User: The target is a DUF1858 domain-containing protein from a Candidatus Woesearchaeota archaeon: MENEPKIKANKGMSFFELIEKFPQSTEILQNNGLHCMGCMMAKVESVEQGCKMHGMDDAQIDKMIEEINGEVPNKKTDN

The starting antibody Fv, with heavy (HC) and light (LC) chains each numbered sequentially, is: VH: EVQLLESGGDLIQPGGSLRLSCAASGVTVSDYYMSWVRQAPGKGLEWVSIILVSGTIFYADSVKGRFTISRDNSKNTLYLQMHSLRAEDTAVYYCARNTFFPGMDVWGKGTTVTVSS VL: DIVMTQSPSFLSASVGDRVTITCRASQGIYSALAWYQQKPGKAPKLLIQAASTLQSGVPSRFSGSGSGTEFTLTISSLQPEDFATYYCQQSFDTPFTFGQGTKVEIK

A model of the two together, with the target as the first chain:
């Protein structure tokens, strides 16, 4: 593990895949209003697609992904 | 303002075919999950089909193999192609935009399909 | 298929009453539940999704609660425009089944 590149979360993953590989993502997703992650949609839709349907733009999606990866920018984002 | 307008409902004999259209304005159909829901006279609501943003499609068992949901992004229109129609398909058919959850937050006015001899 | 059972099927009430409608799922669905209002001759209107999230433009007298298999729609003080049929719908797995409906009428 230490000798391999770490997999990072990305917006092309499904929600199911994201939650499975990055359990800390569950709370971050809920804080962005993306709850109900156990449903069928979570297995078939990418994070990017679901977030866009939720009304998030590319910058908001990228910030959420950075937060999941532990890469918190110094700027604050309004909703 | 987001609006959905269904058309194509008609009186048709059993075994017939019909295509319903749902013209959308104020929203890009391909950006949302879209559903068809029907309601038989005096009865409750029945979900029929959904198409996801990815293009993945699901159907109710009662229509599987007979109905096809599709969209034409250049016309911003959702379709329901119906074949082998039966009396129990008689209903008002609603087009709806789904949210992520996926509740249906925008509905059309409905179009009436009557399947009768 | 997940069966959604509403209770009661019919309810008679007066303006100002507190109204409670229950929806029971045949299996656990977490919070994947929506509530709709439908008036005669009209399309349904989404009131609540994700069990408790009130939709924009829906009056605050409407509230939803529950998770798992038991869900409740509450109207805290019934208004004349609230006489309608109410449906729950699960969104956990296809087919996305509705309850049979609850008709709320004037007493």
């Amino acid at each position: 593990m230490e000798n391999e590149p770490k997999i990072k979360a990305n917006k092309g993953m499904s929600f199911f895949e994201l939650i499975e590989k990055f359990p800390q993502s569950t709370e971050i997703l809920q804080n962005n209003g993306l709850h109900c992650m156990g449903c069928m949609m979570a297995k078939v839709e990418s994070v990017e697609q679901g977030c866009k349907m939720h009304g998030m733009d590319d910058a908001q999606i990228d910030k959420m992904i950075e937060e999941i990866n532990g890469e918190v920018p110094n700027k604050k984002t309004d909703n | 303002e987001v609006q959905l307008l269904e058309s194509g409902g008609d009186l048709i004999q059993p075994g017939g075919s019909l295509r319903l259209s749902c013209a959308a304005s104020g929203v890009t159909v391909s950006d949302y999950y879209m559903s068809w829901v029907r309601q038989a006279p005096g009865k409750g609501l029945e979900w029929v089909s959904i198409i996801l943003v990815s293009g993945t499609i699901f159907y109710a068992d009662s229509v599987k193999g007979r109905f096809t949901i599709s969209r034409d992004n250049s016309k911003n229109t959702l379709y329901l192609q119906m074949h082998s129609l039966r009396a129990e398909d008689t209903a008002v058919y609603y087009c709806a935009r789904n949210t992520f959850f996926p509740g249906m937050d925008v509905w059309g006015k409905g179009t009436t399909v009557t399947v009768s001899s | 298929d997940i069966v959604m059972t509403q209770s009661p099927s019919f309810l008679s009430a007066s303006v100002g009453d507190r109204v409670t409608i229950t929806c029971r799922a045949s299996q656990g669905i977490y919070s994947a539940l929506a509530w709709y209002q439908q008036k005669p001759g009209k399309a349904p209107k989404l009131l609540i999704q994700a069990a408790s999230t009130l939709q924009s433009g829906v009056p605050s007298r409407f509230s939803g609660s529950g998770s798992g298999t038991e869900f409740t729609l509450t109207i805290s003080s019934l208004q004349p425009e609230d006489f309608a049929t109410y449906y729950c719908q699960q969104s956990f797995d296809t087919p996305f089944t509705f309850g049979q409906g609850t008709k709320v009428e004037i007493k």

How does it sit?

Advisor: The prediction finds no reliable placement for it on the target. Every structure and outcome here comes from calculation, with no affinity measured.

User: What does HC Phe101Pro do in CDR-H3?

Advisor: The predicted effect is positive. A defined complex appears, with Pro101 against target Cys36. Proline restricts the backbone and may hold the loop in a shape that fits. This design becomes the parent sequence.

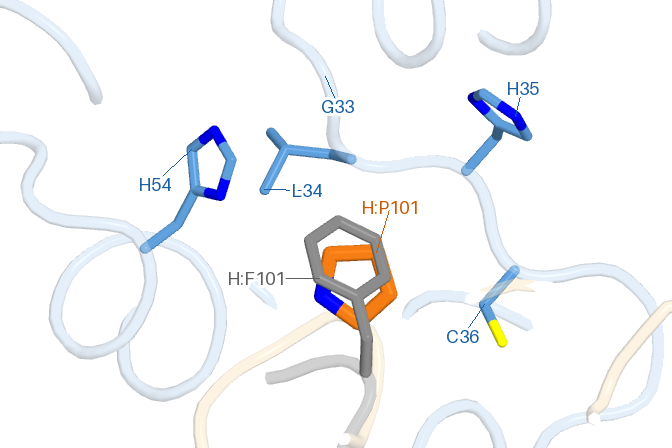
HC Phe101Pro near target Leu34 and Cys36, with the old side chain gray, the new orange and target residues blue. The close-ups each come from a single predicted structure, whose polar contacts are dashed; the text goes by what most predictions agree on, which may be fewer bonds.

User: And HC Pro101Val?

Advisor: The calculation disfavors it. The pose that puts Pro101 on target Cys36 becomes uncertain. Valine is similarly sized and nonpolar, so proline's ring probably matters. Proline stays.

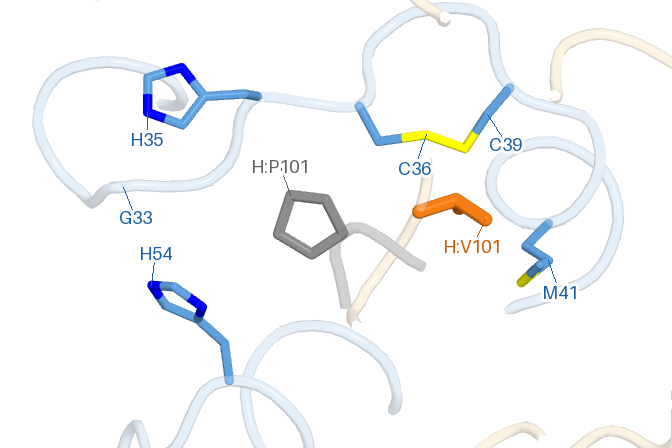
HC Pro101Val beside target Cys36, Cys39 and Met41.

User: How about HC Ser54Arg in CDR-H2 with HC Phe100Ile in CDR-H3?

Advisor: The predicted effect is strongly negative. In the parent, Ser54's backbone hydrogen-bonds to target Glu45. Phe100 nestles among target Phe15, Leu34, Met41, Ala42, Gly50 and Met53, its backbone bonding to His54. The variant has no dependable pose. Isoleucine may fill that largely nonpolar pocket poorly, but either swap could be responsible, and both are dropped.

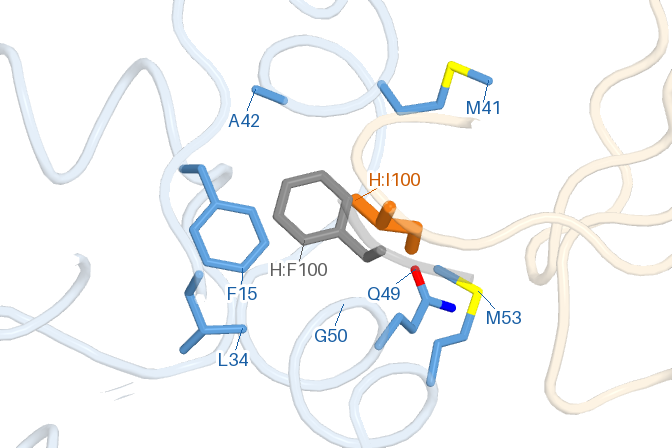
HC Phe100Ile, overlaid on the parent's pose, among target Phe15, Leu34 and Met41.

User: What about LC Ser91Trp in CDR-L3?

Advisor: This swap is favored by the calculation. The backbone hydrogen bond to target Met40's backbone survives, and the indole adds packing against target Met41. Methionine's flexible, nonpolar chain generally suits an aromatic face. Trp91 joins the parent sequence.

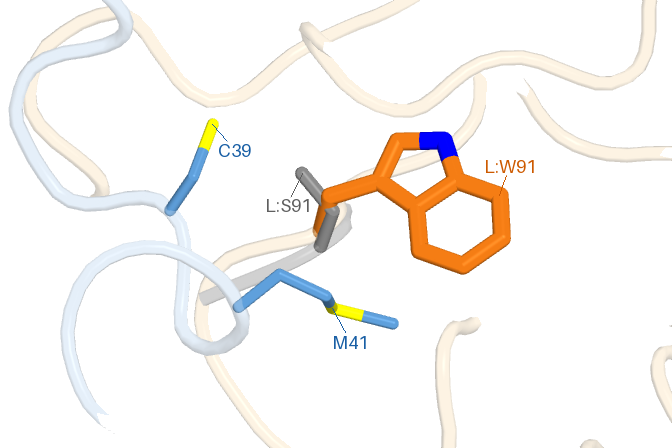
LC Ser91Trp near target Cys39 and Met41.

User: Suppose HC Phe100Trp comes with HC Pro101Ser?

Advisor: The pair is heavily disfavored by the calculation. Phe100's pocket contacts and Pro101's packing on target Leu34 and Cys36 give way to an uncertain placement. Tryptophan may be too bulky, serine too flexible, or both. Neither is kept.

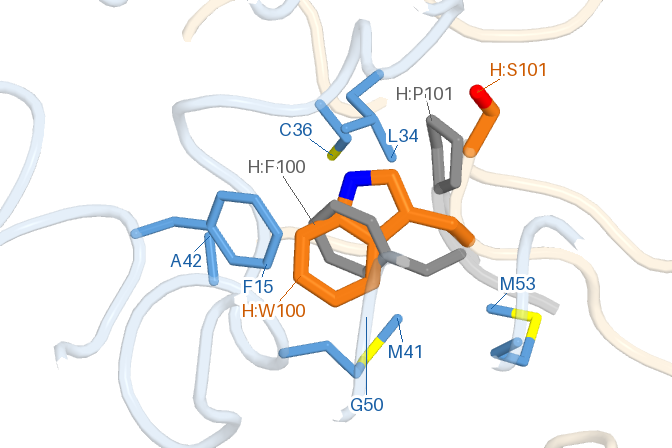
HC Phe100Trp and Pro101Ser with target Phe15, Leu34 and Cys36.

User: What happens with HC Tyr32Met and Tyr33Phe in CDR-H1?

Advisor: Their predicted effect is negative. Residue 32 still touches target Met53, and residue 33 still touches target Met41, Glu45 and Met53. Elsewhere, LC Phe92 gains a backbone bond to target Met40, but LC Ser31 loses its hydrogen bonds to target Met37, and HC Phe100 leaves target Leu34. The fit seems to shift, though neither swap can be singled out. Both tyrosines remain.

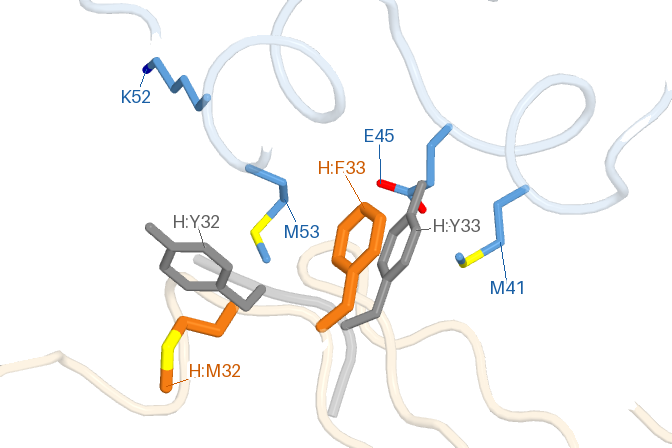
HC Tyr32Met and Tyr33Phe beside target Met41, Glu45 and Met53.

User: Does LC Thr94His in CDR-L3 matter?

Advisor: The predicted effect is about neutral. Threonine rests on target Met40, whereas histidine only grazes it. Meanwhile, HC Thr99 gains a hydrogen bond to target Met53's backbone, and HC Pro101 reaches target Gly33. These changes may offset each other. The parent keeps threonine.

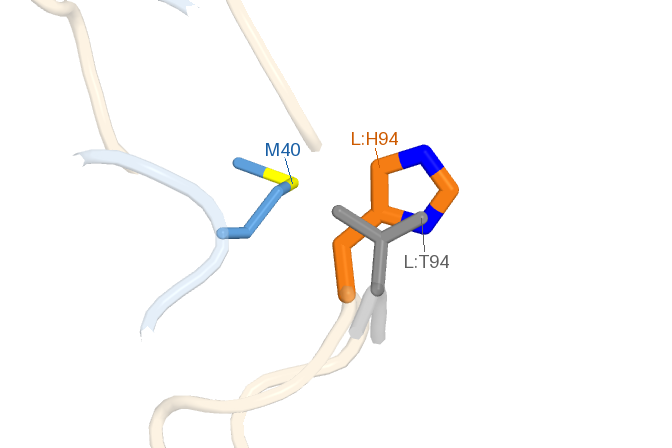
LC Thr94His next to target Met40.

User: And HC Phe100His alone?

Advisor: The calculation disfavors it strongly. With histidine replacing the phenyl ring in the pocket around target Phe15, Leu34 and Met41, no trustworthy pose remains. This isolates position 100 and suggests that a smaller, polar ring cannot satisfy those nonpolar surroundings. Phe100 stays.

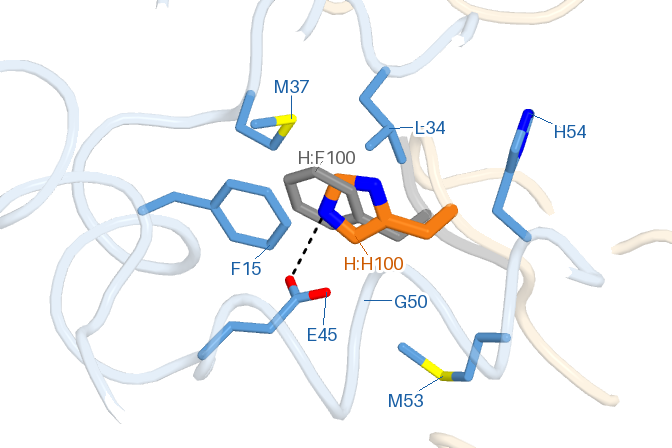
HC Phe100His with target Phe15, Leu34 and Met53.

User: How does HC Tyr33Ile fare?

Advisor: The calculation is essentially indifferent. Isoleucine covers the same target residues as tyrosine: Met41, Glu45 and Met53. The HC Thr99 bond to target Met53 and the HC Pro101 contact with target Gly33 appear again. An aromatic ring seems dispensable at 33, but the parent is unchanged.

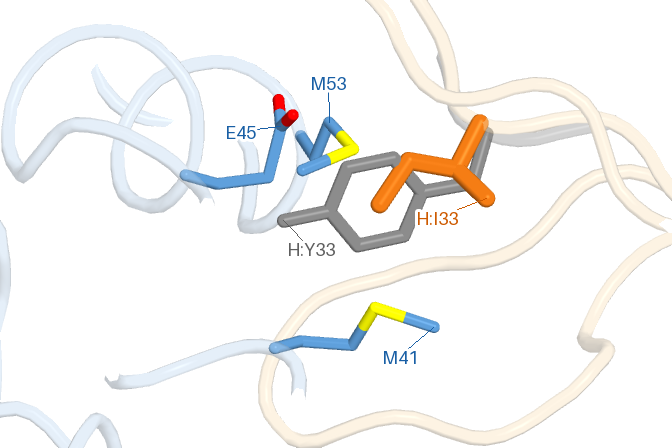
HC Tyr33Ile against target Met41, Glu45 and Met53.

User: What of HC Val53Tyr in CDR-H2 with LC Phe96Ile in CDR-L3?

Advisor: Together they have a negative predicted effect. Tyr53, like valine, simply leans on target Gln49, while Ile96 keeps target Met40 but loses Met41. LC Ser31's bonds to target Met37 and HC Phe100's contact with target Ala42 also go, although LC Phe92 gains a backbone bond to target Met40. Thinner packing could explain the result, but the swaps are not separated. Both are discarded.

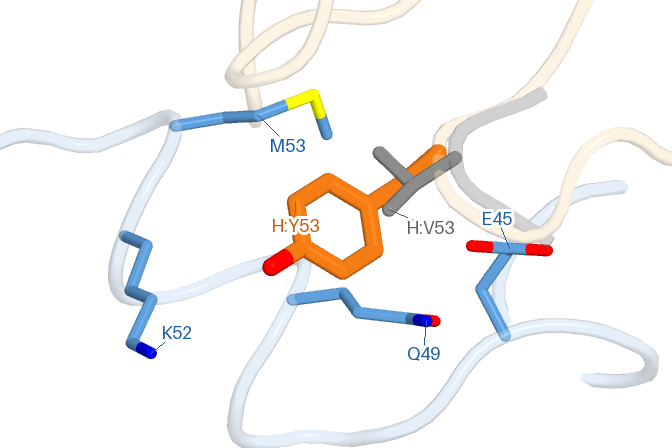
HC Val53Tyr near target Glu45 and Gln49.

User: What does LC Tyr30Lys do in CDR-L1?

Advisor: It is disfavored by the calculation. Lysine still meets target Met37 and Gly38, but LC Ala32 loses target Gly38 and HC Phe100 loses target Ala42. A flat ring plausibly braces this target loop better than a flexible, charged chain. Tyr30 is retained.

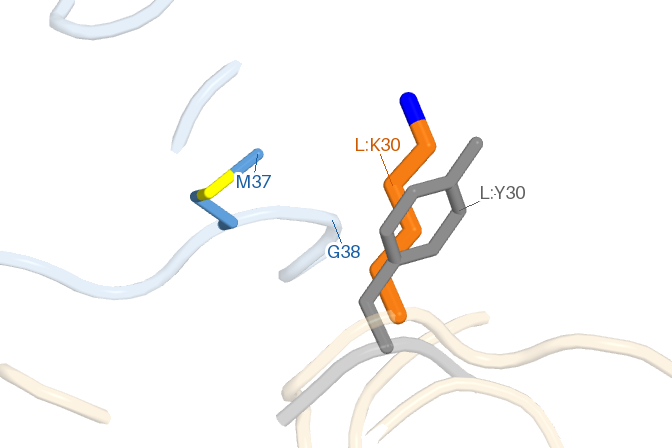
LC Tyr30Lys beside target Met37 and Gly38.

User: And HC Tyr33Val with LC Phe92Val in CDR-L3?

Advisor: The predicted effect is sharply negative. The parent has Tyr33 on target Met41, Glu45 and Met53, and Phe92 on target Gly38, while the variant cannot be placed with confidence. Shrinking both may remove too much surface, though each swap's share is unknown. Neither carries forward.

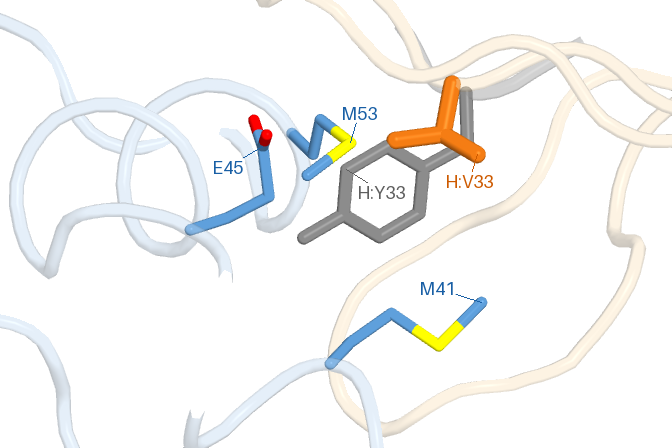
HC Tyr33Val, overlaid on the parent's pose, near target Met41, Glu45 and Met53.

User: How about LC Phe92Asp?

Advisor: The calculation disfavors this swap. Phenylalanine lies against target Gly38, whereas aspartate just brushes Gly38 and Met40, and LC Ala32 loses Gly38 too. Glycine leaves its backbone exposed, which a ring probably covers better than a short carboxylate. Phe92 stays.

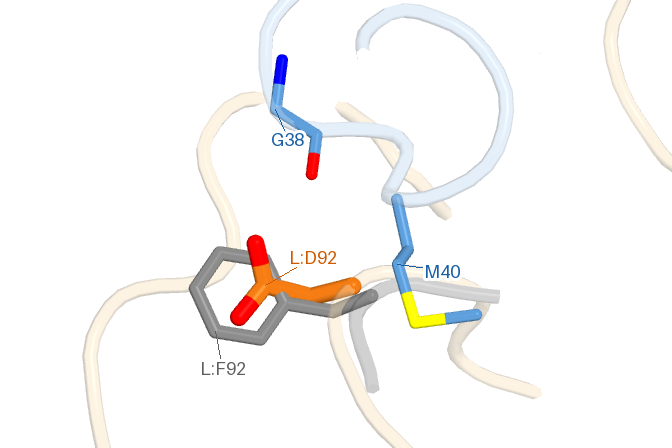
LC Phe92Asp near target Gly38 and Met40.

User: What comes of HC Tyr33Trp with HC Val53Arg?

Advisor: The combination is favored by the calculation. Trp33 keeps target Met41 and Glu45, trades target Met53 for Met40 and Val44, and hydrogen-bonds to Glu45. Arg53 extends beyond valine's Gln49 contact to target Met53 and Glu45, forming a salt bridge with the latter. HC Thr99 bonds to target Met53's backbone and HC Pro101 reaches target Gly33, while LC Trp91 and Phe96 lose target Met41 and LC Thr94 loses target Met40. Pairing the acidic Glu45 with a donor and a positive charge may outweigh those losses. Both swaps enter the parent sequence, sharing the credit.

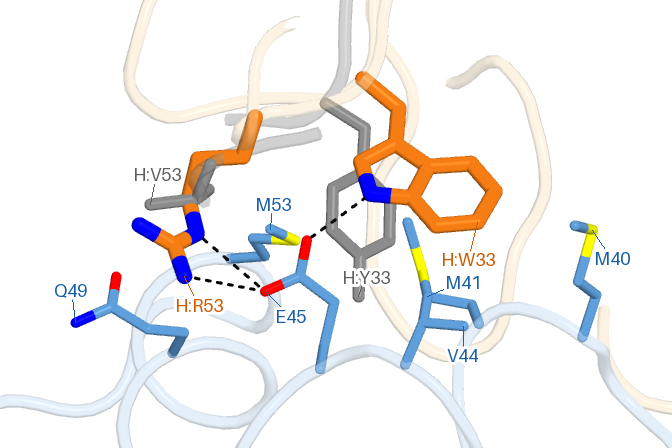
HC Tyr33Trp and Val53Arg around target Met40, Val44, Glu45 and Gln49.

User: And HC Asn98Leu in CDR-H3 with LC Phe92His?

Advisor: Their predicted effect is positive. Leu98 touches target Met41 as asparagine does, but offers it a nonpolar partner. His92 keeps a ring against target Gly38 and adds a hydrogen bond to its backbone. Either or both could account for the gain, and both are kept.

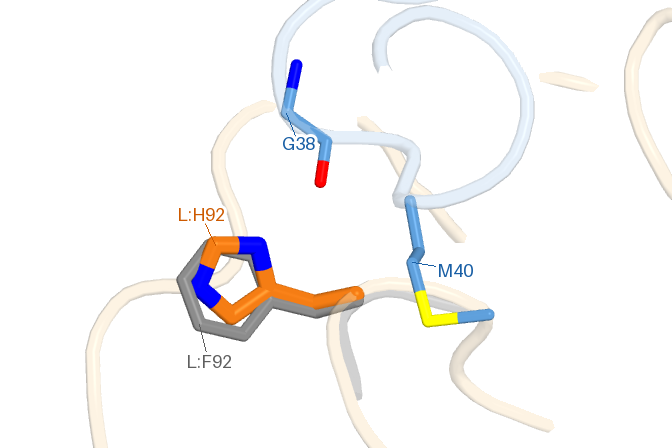
LC Phe92His beside target Gly38 and Met40.

User: Which design comes out best overall?

Advisor: That last one, carrying HC Tyr33Trp, Val53Arg, Asn98Leu and Phe101Pro with LC Ser91Trp and Phe92His. It has a confidently modelled interface and is predicted to be far better than the start.

Its sequence is: VH: EVQLLESGGDLIQPGGSLRLSCAASGVTVSDYWMSWVRQAPGKGLEWVSIILRSGTIFYADSVKGRFTISRDNSKNTLYLQMHSLRAEDTAVYYCARLTFPPGMDVWGKGTTVTVSS VL: DIVMTQSPSFLSASVGDRVTITCRASQGIYSALAWYQQKPGKAPKLLIQAASTLQSGVPSRFSGSGSGTEFTLTISSLQPEDFATYYCQQWHDTPFTFGQGTKVEIK

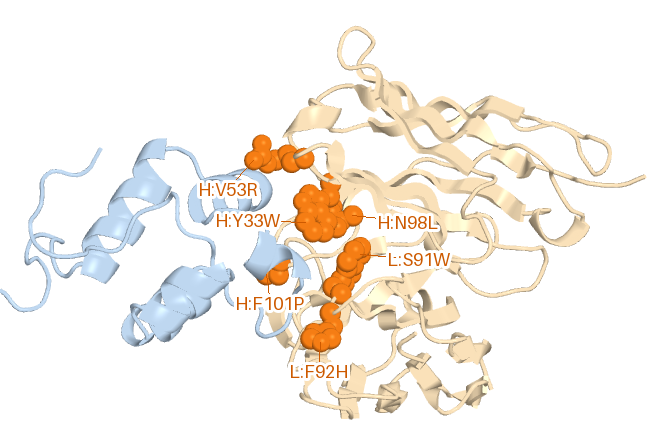
The whole final complex, target pale blue and binder pale orange, with side chains changed from the start as orange spheres.

User: So what does this target want from a binder?

Advisor: The predictions favor a nonpolar core in CDR-H3: HC Phe100 in the pocket of target Phe15, Leu34, Met41, Ala42 and Gly50, with a rigid HC Pro101 against target Cys36. They also favor rings along the target's Met37 to Met40 stretch, at LC Tyr30, Trp91 and His92, with backbone hydrogen bonds from LC Ser31 and Trp91.

Target Glu45 appears to suit a donor and a positive charge, from HC Trp33 and Arg53, and target Met41 a nonpolar neighbor such as HC Leu98. Those three, like LC His92, are supported only as members of pairs.

The predictions argue against replacing HC Phe100 or Pro101, putting lysine at LC 30 or aspartate at LC 92, and shrinking HC 33 and LC 92 to valine together.